Researcher: The target is the large subunit of exodeoxyribonuclease VII from Gammaproteobacteria, possibly just one domain of it: MSEPQFSLSEYLSTVQEVIQVAFNEPVWVKAKIRNLSIQGGHYYLELAEKDEHTDKVVASCRATIWKFSTAKIVLKFERESGVELSKDLNVLIKVKASL

The starting antibody Fv, with its heavy chain (HC) and light chain (LC) each numbered sequentially, is: VH: QVQLQESGAELVRPGASVKLSCKASGYTFTNYDINWVKQRPGQGLEWIGNIFPGNGNTNYNQKFKDKATLTVDKSSNTAYIQLSSPTSEDSAVYYCTRGDIRYSYWGQGTTLTVSA VL: DIQLTQSPALMSASPGEKVTMTCSASSSIFYVYWYQQKPRSSPKPWIYLTSRLQSGVPARFSGSGSGTSYSLTISSMEAEDAATYYCQQNYDDPDTFGGGTKLELK

Here is the predicted structure of the unmutated complex.
């Protein structure tokens, strides 16, 4: 066995460390909300970007607004934008990368 | 418009299992919790538990864990509460509500009477 | 469990009077919800996240508080405000409600 092996936890810790080095501060991201659900007070968002010519999804990811942050984040968004945070909106959202 | 329509009043004998329903309309049923709340005559409100129809996950108030069973039927957009071995203490109005941060919608309530 | 204690249990007010009722939590929470209930009716959502009025709630109502101490205030009592008011917390499981404050027209 000459090839390196990782445990699952070693692999995920290594990936997380690389993410932390590259994205140590929150960043603004443009995306469309393809789905939004609320479970236990937490917001779960499906974010996507489409190629404007082919209409194919070129990127997608999931984002979470945890219950203890929802009043601050969601109500601030709604107050400033004048619209309810909902499915099918195109948003500029500040996110912190993590696994 | 969001609506929660509950089943009609029930009169049951002690020990006869009963199942109450809450039909949702006007929103995506699988995306929001459904809560159940009990109110005895002249009394305050008690949270029984909730269910997330998207995955069927439930959370119960420990007081009701052995009394109530929450289920959903996604095809009919309907939530259910089943009460096991009803006693006179289970005589109450039962409400379903939709869980969200800004808007909480309530059904009209179902009166359950457990006759002695 | 977080207990919510509402005070007073019963109160009266004449038209035009300022009304204040309280909701005290047994441990610190982030916000409360308030409901108005009249006889033979379901509870009506009234105030959410401590201070924000639900759609259609008259501007004479307000909510405030933080930590363990919260209140609902009516700046000038009207006859239609006679009802029972409940507070609720959903910060910690299980969700809990206060015992209610019954507000009567004097």
């Amino acid at each position: 066995m000459s090839e390196p092996q990782f445990s699952l936890s070693e692999y995920l810790s290594t990936v997380q460390e690389v993410i932390q080095v590259a994205f140590n501060e929150p960043v603004w991201v443009k995306a469309k909300i393809r789905n939004l659900s609320i479970q236990g007070g937490h917001y779960y968002l499906e974010l996507a970007e489409k190629d404007e010519h082919t209409d194919k999804v070129v990127a997608s990811c999931r984002a979470t607004i945890w219950k203890f942050s929802t009043a601050k984040i969601v109500l601030k968004f709604e107050r400033e934008s004048g619209v309810e945070l909902s499915k099918d909106l195109n948003v500029l959202i500040k996110v912190k990368a993590s696994l | 418009q969001v609506q929660l329509q509950e089943s009609g009043a029930e009169l049951v004998r002690p020990g006869a299992s009963v199942k109450l329903s809450c039909k949702a309309s006007g929103y995506t049923f699988t995306n929001y919790d459904i809560n159940w709340v009990k109110q005895r005559p002249g009394q305050g409100l008690e949270w029984i538990g909730n269910i997330f129809p998207g995955n069927g996950n439930t959370n119960y108030n420990q007081k009701f864990k052995d009394k109530a069973t929450l289920t959903v039927d996604k095809s009919s957009n309907t939530a259910y509460i089943q009460l096991s071995s009803p006693t006179s203490e289970d005589s109450a109005v039962y409400y379903c509500t939709r869980g969200d941060i800004r808007y909480s919608y309530w059904g009209q309530g179902t009166t359950l009477t457990v006759s002695a | 469990d977080i207990q919510l204690t509402q005070s007073p249990a019963l109160m009266s007010a004449s038209p035009g009077e300022k009304v204040t009722m309280t909701c005290s939590a047994s441990s610190s929470i982030f916000y409360v919800y308030w409901y108005q209930q009249k006889p033979r009716s379901s509870p009506k959502p009234w105030i959410y996240l401590t201070s924000r009025l639900q759609s259609g709630v008259p501007a004479r109502f307000s909510g405030s508080g933080s930590g363990t101490s919260y209140s609902l205030t009516i700046s000038s009592m009207e006859a239609e405000d006679a009802a029972t008011y409940y507070c609720q917390q959903n910060y910690d499981d299980p969700d809990t409600f206060g015992g209610g404050t019954k507000l009567e027209l004097k």

Modeller: Every structure and binding outcome here is a computed prediction, not a measurement.

Researcher: The first mutant combines HC Y32N, HC N55L and LC L49K. HC Tyr32 packs on target Ile38, HC Asn55 grazes Gln39, and LC Leu49 lies against Ala71 and Leu75. Is it at least as good as the start?

Modeller: No, it is predicted to fall far short, with no reliable pose. Putting polar or charged groups against hydrophobic target residues is a plausible cause, though the substitutions can't be separated.

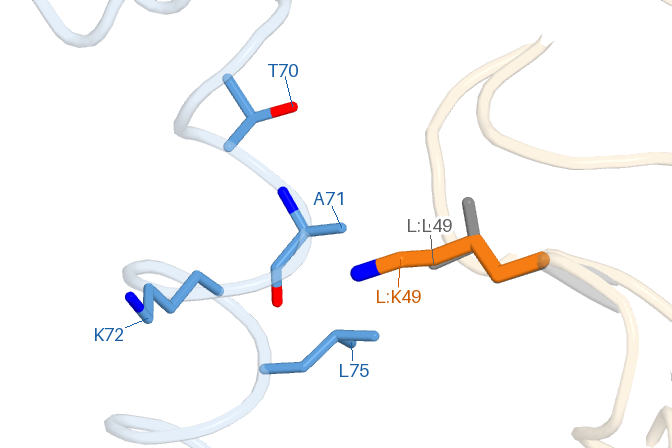
LC L49K, laid onto the parent's pose near target Ala71 and Leu75, with the old side chain gray, the new one orange and target residues blue. Dashes in these pictures mark polar contacts in a single prediction; only those that persist from model to model count as bonds in the text.

Researcher: HC Ile101, in CDR-H3, packs on target Tyr43 and Thr70. LC Arg52 touches Leu75 and sits near the like-charged Arg79. How do HC I101R and LC R52H alter the interaction?

Modeller: The predicted interaction is greatly diminished, and the model can't place the antibody with confidence. Arginine may be too long and charged for that largely nonpolar site, outweighing any relief of repulsion.

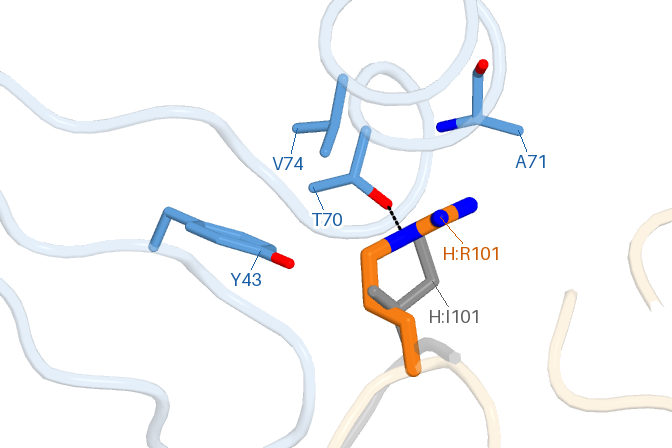
HC I101R with target Tyr43, Thr70, Ala71 and Val74.

Researcher: Should we expect improvement from HC I101M at that same site, plus LC Y48K at a framework position without steady target contact?

Modeller: No, expect a steep decline, again without a trustworthy pose. Methionine stays hydrophobic, so its shape may matter, or the framework tyrosine may support neighbouring loops.

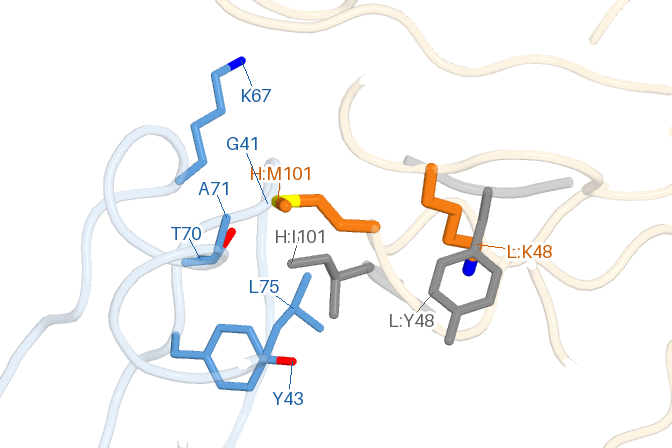
HC I101M and LC Y48K with target Tyr43, Thr70, Ala71 and Leu75.

Researcher: HC Arg102 forms a salt bridge with target Glu78, next to HC Ile101 on Tyr43 and Thr70. Does HC I101L with HC R102K match the parent sequence?

Modeller: Yes, and it is predicted to surpass it, becoming the new parent sequence. HC Leu101 packs on target Thr70, Ala71, Val74 and Leu75, while HC Lys102 keeps the salt bridge. Leucine's branching probably suits this helix face, although lysine may also contribute.

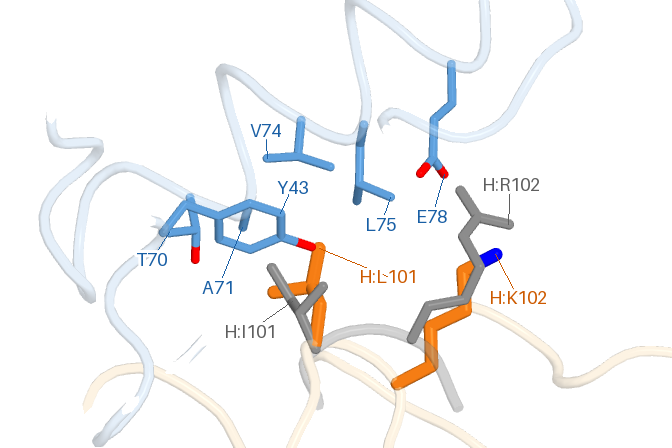
HC I101L and HC R102K with target Thr70, Ala71, Val74, Leu75 and Glu78.

Researcher: HC Gly99 and Asp100 brush target Ile38, and LC Tyr91 packs on Phe68. What do HC G99S, HC D100Q and LC Y91S do?

Modeller: They leave predicted binding essentially unaltered, so the parent sequence stays. HC Gln100 packs on target Ile38 and Tyr43, HC Arg98 pairs with Glu84, and HC Tyr103 reaches Glu78 and Glu84. Neither serine holds a contact, so gains and losses may cancel.

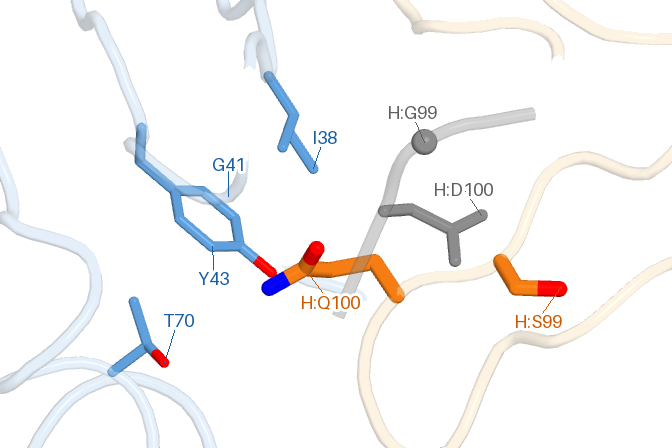
HC D100Q and HC G99S with target Ile38, Gly41, Tyr43 and Thr70.

Researcher: HC Tyr32 rests on target Ile38, which HC Asp100 only skims. Would HC Y32N with HC D100S improve things?

Modeller: No, expect much weaker binding, with no dependable pose. Both mutants carrying HC Y32N fare this way, suggesting that target Ile38 needs a larger nonpolar partner, though neither isolates it.

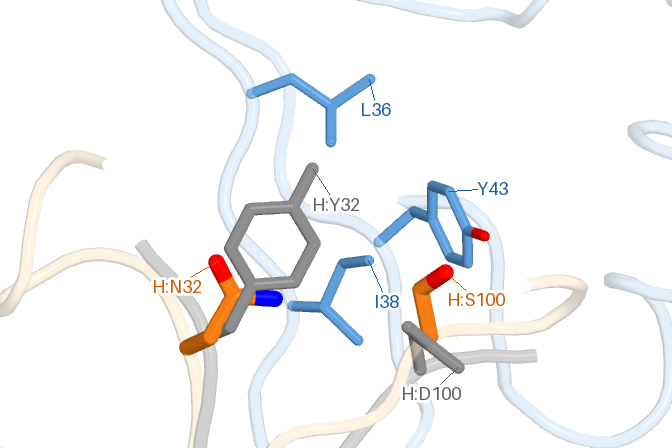
HC Y32N and HC D100S with target Leu36, Ile38 and Tyr43.

Researcher: In CDR-L3, LC Asp92 and Asp95 have no steady target contact. Does LC D92Y with LC D95Y hold up against the parent sequence?

Modeller: Yes, it is predicted to do better, and both substitutions carry forward. LC Tyr92 makes no steady contact, LC Tyr95 grazes target Gly40 and Lys67, and LC Tyr91 now packs on Lys67. The benefit may be indirect, through the loop's shape.

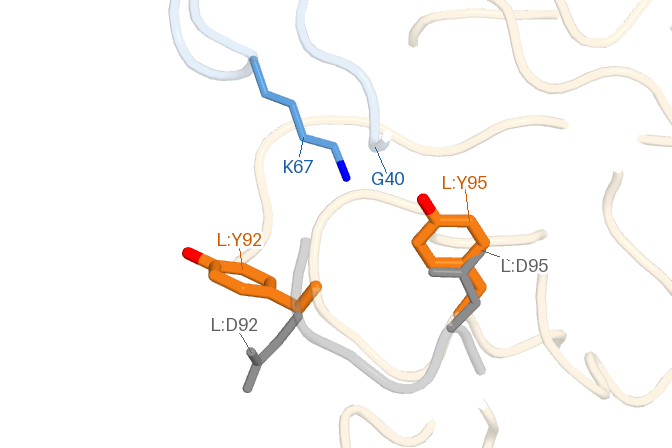
LC D95Y and LC D92Y with target Gly40 and Lys67.

Researcher: HC Gly99 lightly touches target Ile38, and LC Asn90 makes a backbone hydrogen bond to Lys67. How do HC G99Y and LC N90E change the interaction?

Modeller: Hardly at all in the prediction, so neither is kept. LC Glu90 retains the bond, as a backbone interaction can, and HC Tyr99 finds no steady partner. HC Leu101 settles back on target Thr70 and Ala71, and HC Lys102 on Glu78, without net benefit.

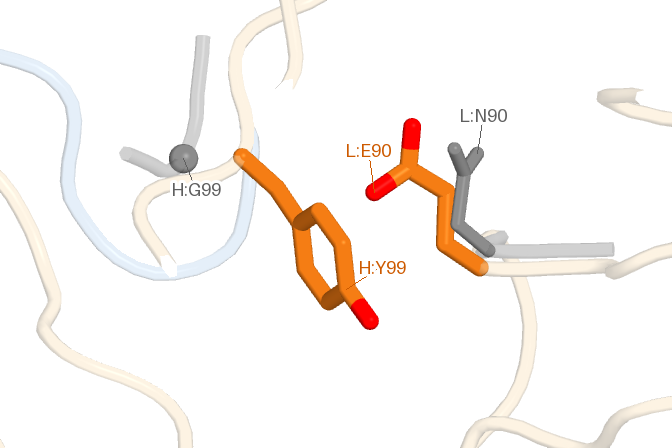
LC N90E and HC G99Y, with no target residue close enough to draw.

Researcher: LC Leu49 covers target Ala71 and Leu75, while LC Tyr95 just reaches Gly40 and Lys67. Should LC L49N with LC Y95F help?

Modeller: No, expect a large decline, and no convincing pose emerges. LC Y95F removes only a hydroxyl, so I suspect the polar asparagine facing a hydrophobic patch, echoing the earlier lysine there.

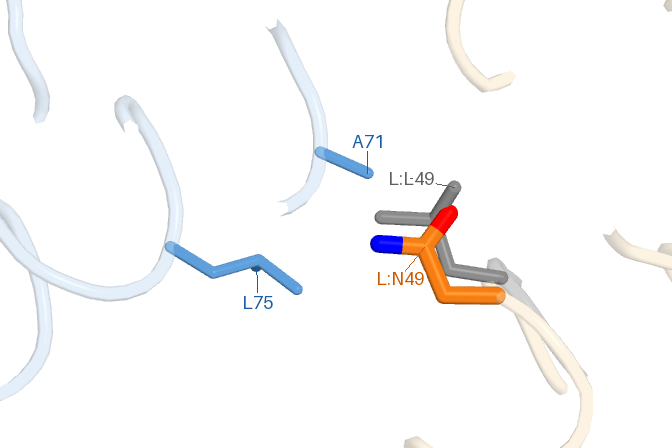
LC L49N, laid onto the parent's pose near target Ala71 and Leu75.

Researcher: HC Asp33 packs on target Gln39 and hydrogen-bonds to the Gly40 backbone. LC Asn90 has its backbone bond to Lys67. Does HC D33Q with LC N90W clear the bar?

Modeller: No, the prediction falls far below it and the placement is uncertain. Glutamine may be too long for the target's glycine loop, or tryptophan may crowd CDR-L3.

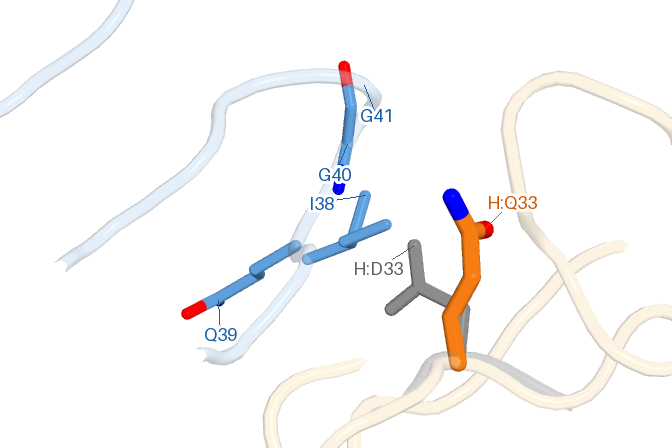
HC D33Q, laid onto the parent's pose near target Ile38, Gln39, Gly40 and Gly41.

Researcher: What about HC G99M, LC I29V and LC F30E? HC Gly99 skims target Ile38, LC Ile29 has no steady contact, and LC Phe30 packs on Phe68.

Modeller: The predicted interaction is enhanced, making this the parent sequence. None of the new residues holds a target contact. Elsewhere, HC Asn55 gains a hydrogen bond to target Gln39 and HC Leu101 regains Thr70 and Ala71, while LC Leu49 leaves Ala71 and LC Tyr91 stops packing on Lys67. The antibody may sit slightly differently, but the contacts don't single out a cause.

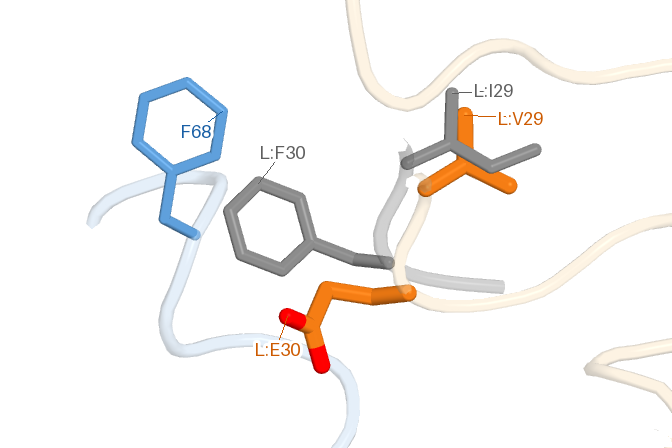
LC F30E and LC I29V with target Phe68.

Researcher: HC Phe52 packs on target Ser37 and Gln39. LC Tyr91 and Tyr92 now both lie on Phe68, and the former makes a backbone hydrogen bond to Lys67. Should we expect gains from HC F52Q, LC Y91H and LC Y92D?

Modeller: No, expect a decline. HC Gln52 only brushes target Gln39 and Gly40, LC His91 grazes Lys67, and LC Asp92 loses contact. HC Asp100 gains packing on Ile38, but the HC Asn55 bond and a salt bridge from LC Asp93 to Lys67 disappear. Lost aromatic packing on both chains probably contributes.

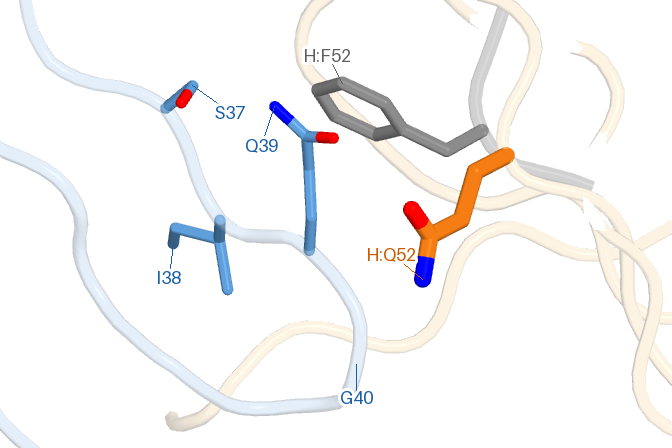
HC F52Q with target Ser37, Ile38, Gln39 and Gly40.

Researcher: HC Asn31 hydrogen-bonds to target Asn35 and the Leu36 backbone, packs on Ser37, and pairs backbone to backbone with Ile38. Does HC N31T, with HC F52I replacing the ring on Ser37 and Gln39, equal the parent sequence?

Modeller: No, it is predicted to be far weaker. HC Thr31 loses the bonds to target Asn35 and Leu36, HC Ile52 touches only Gln39, and HC Asn55 lets go. This target strand seems to favor an amide and a flat ring over beta-branched side chains.

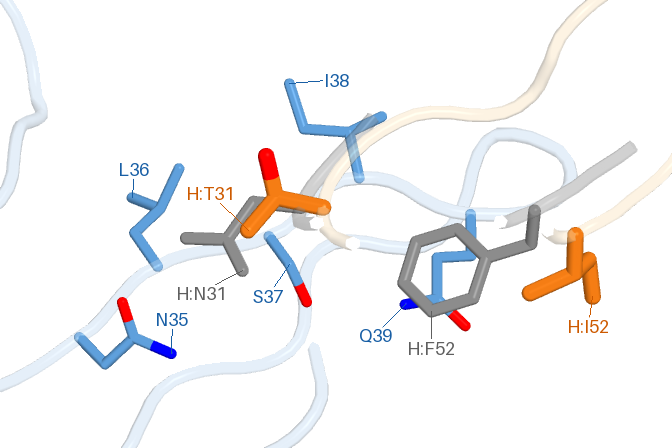
HC N31T and HC F52I with the target strand from Asn35 to Gln39.

Researcher: How do HC F52Y, LC N90S and LC D93K affect binding? HC Phe52 lies on target Ser37 and Gln39, while Lys67 takes a backbone bond from LC Asn90 and a salt bridge from LC Asp93.

Modeller: Predicted binding is sharply diminished. HC Tyr52 hydrogen-bonds to target Ser37 and still packs on Gln39, and LC Ser90 keeps its bond. LC Lys93, however, merely grazes Gly40, HC Asn55 releases Gln39, and HC Lys102 and Tyr103 lose their bonds to Glu84. Reversing the charge beside target Lys67 is the likeliest cause, though it isn't isolated.

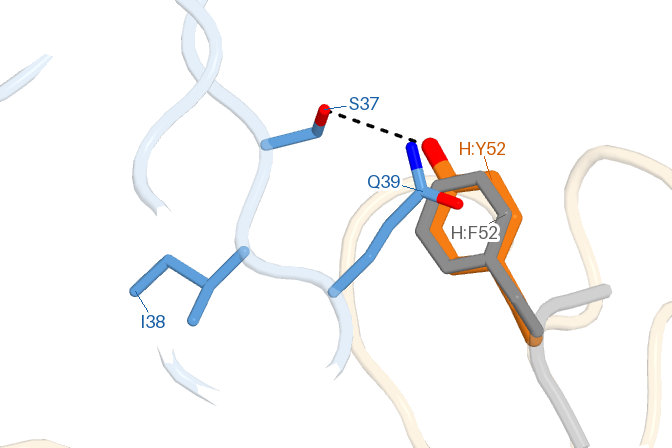
HC F52Y with target Ser37, Ile38 and Gln39.

Researcher: Take HC Asn31 and Phe52 again, which together hold the target strand from Asn35 to Gln39. Would HC N31H with HC F52G be an improvement?

Modeller: No, expect a decline. HC His31 keeps everything except the bond to target Asn35, while HC Gly52 has no steady contact. The drop is milder than with threonine and isoleucine, perhaps because the Leu36 and Gln39 hydrogen bonds survive.

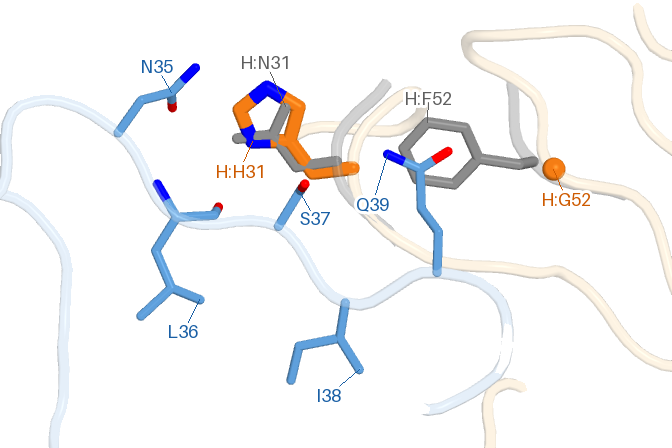
HC N31H and HC F52G with target Asn35, Leu36, Ser37, Ile38 and Gln39.

Researcher: HC Lys102 now bridges target Glu78 and Glu84. If HC K102H joins HC N31D and HC F52Q at those strand contacts, does the mutant match the parent sequence?

Modeller: No, it is predicted to fall short. HC Asp31 loses the bonds to target Asn35 and Leu36, plausibly because it lacks a side-chain donor, and HC Gln52 makes only glancing contact. HC His102, probably neutral, hydrogen-bonds to Glu78 but forms no salt bridge. HC Asn55 and Tyr103 also disengage.

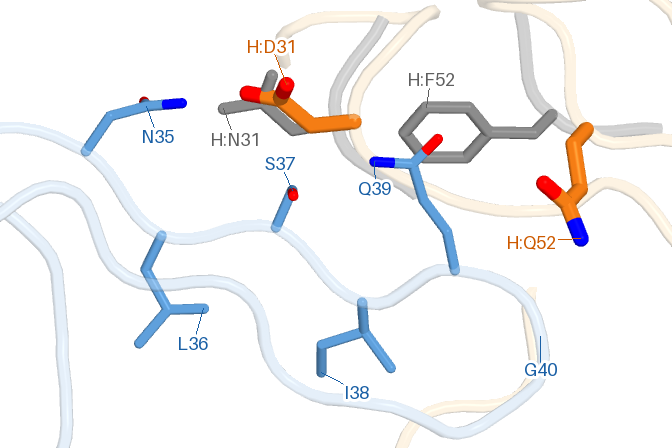
HC N31D and HC F52Q with target residues Asn35 through Gly40.

Researcher: HC Tyr32 sits on target Ile38, and HC Leu101 on Thr70, Ala71 and Val74. What is the effect of HC Y32L with HC L101Y?

Modeller: The modelled interaction is much diminished. HC Leu32 still packs on target Ile38. HC Tyr101 touches Val74 and hydrogen-bonds to Glu78 but abandons Thr70 and Ala71, suggesting that the ring is too large. LC Leu49 regains Ala71, while HC Asn55 loses Gln39 and HC Lys102 loses Glu84.

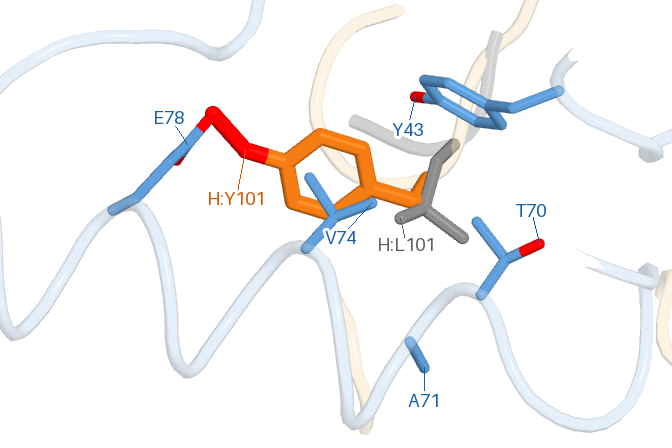
HC L101Y with target Tyr43, Thr70, Ala71, Val74 and Glu78.

Researcher: HC Leu101 occupies that same helix patch, and LC Leu49 touches target Leu75. Should HC L101D with LC L49F improve the binder?

Modeller: No, expect a decline, and the parent sequence stays. HC Asp101 trades its helix packing for a hydrogen bond to target Tyr43. LC Phe49 covers Ala71 and Leu75, and LC Arg52 pairs with Glu78, but HC Asn55 leaves Gln39 and LC Tyr92 leaves Phe68. A carboxylate is probably a poor replacement on this nonpolar surface.

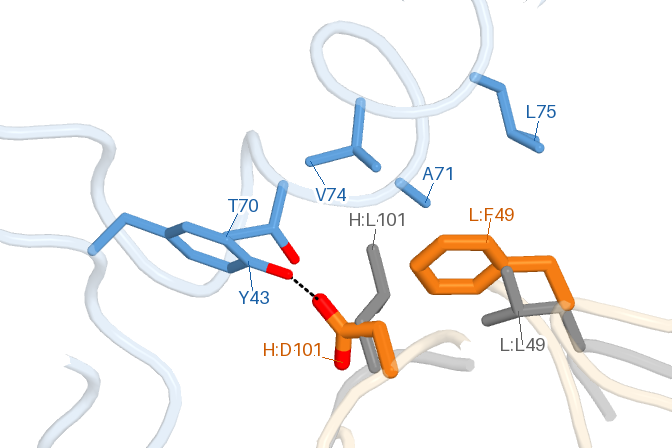
HC L101D and LC L49F with target Tyr43, Thr70, Ala71, Val74 and Leu75.

Researcher: Which design is best overall?

Modeller: The one carrying HC G99M, I101L and R102K with LC I29V, F30E, D92Y and D95Y. It is predicted to bind far better than the start, with moderate confidence in the interface. Its sequence is: VH: QVQLQESGAELVRPGASVKLSCKASGYTFTNYDINWVKQRPGQGLEWIGNIFPGNGNTNYNQKFKDKATLTVDKSSNTAYIQLSSPTSEDSAVYYCTRMDLKYSYWGQGTTLTVSA VL: DIQLTQSPALMSASPGEKVTMTCSASSSVEYVYWYQQKPRSSPKPWIYLTSRLQSGVPARFSGSGSGTSYSLTISSMEAEDAATYYCQQNYYDPYTFGGGTKLELK

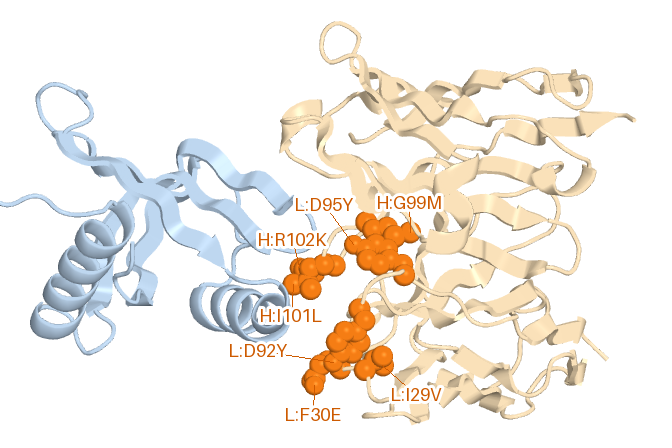
The final complex, with the target pale blue, the binder pale orange and side chains that differ from the start as orange spheres.

Researcher: What does this target want from a binder?

Modeller: Along the target strand and loop from Asn35 to Gly40, the predictions favor hydrogen bonding from HC Asn31, Asp33 and Asn55, with aromatic packing from HC Tyr32 and Phe52. On the helix from Thr70 to Leu75, they favor leucine at HC 101 and hydrophobic cover from LC Leu49 and Tyr31. Charges should be complementary, with HC Lys102 facing target Glu78 and Glu84, and LC Asp93 facing Lys67. LC Tyr91 and Tyr92 supply rings for target Phe68.

They disfavor charged or oversized side chains at HC 101, polar ones at HC 32 and LC 49, a positive charge at LC 93, and replacing HC Asn31 or Phe52. Since every mutant combines substitutions, each single-position preference remains an inference.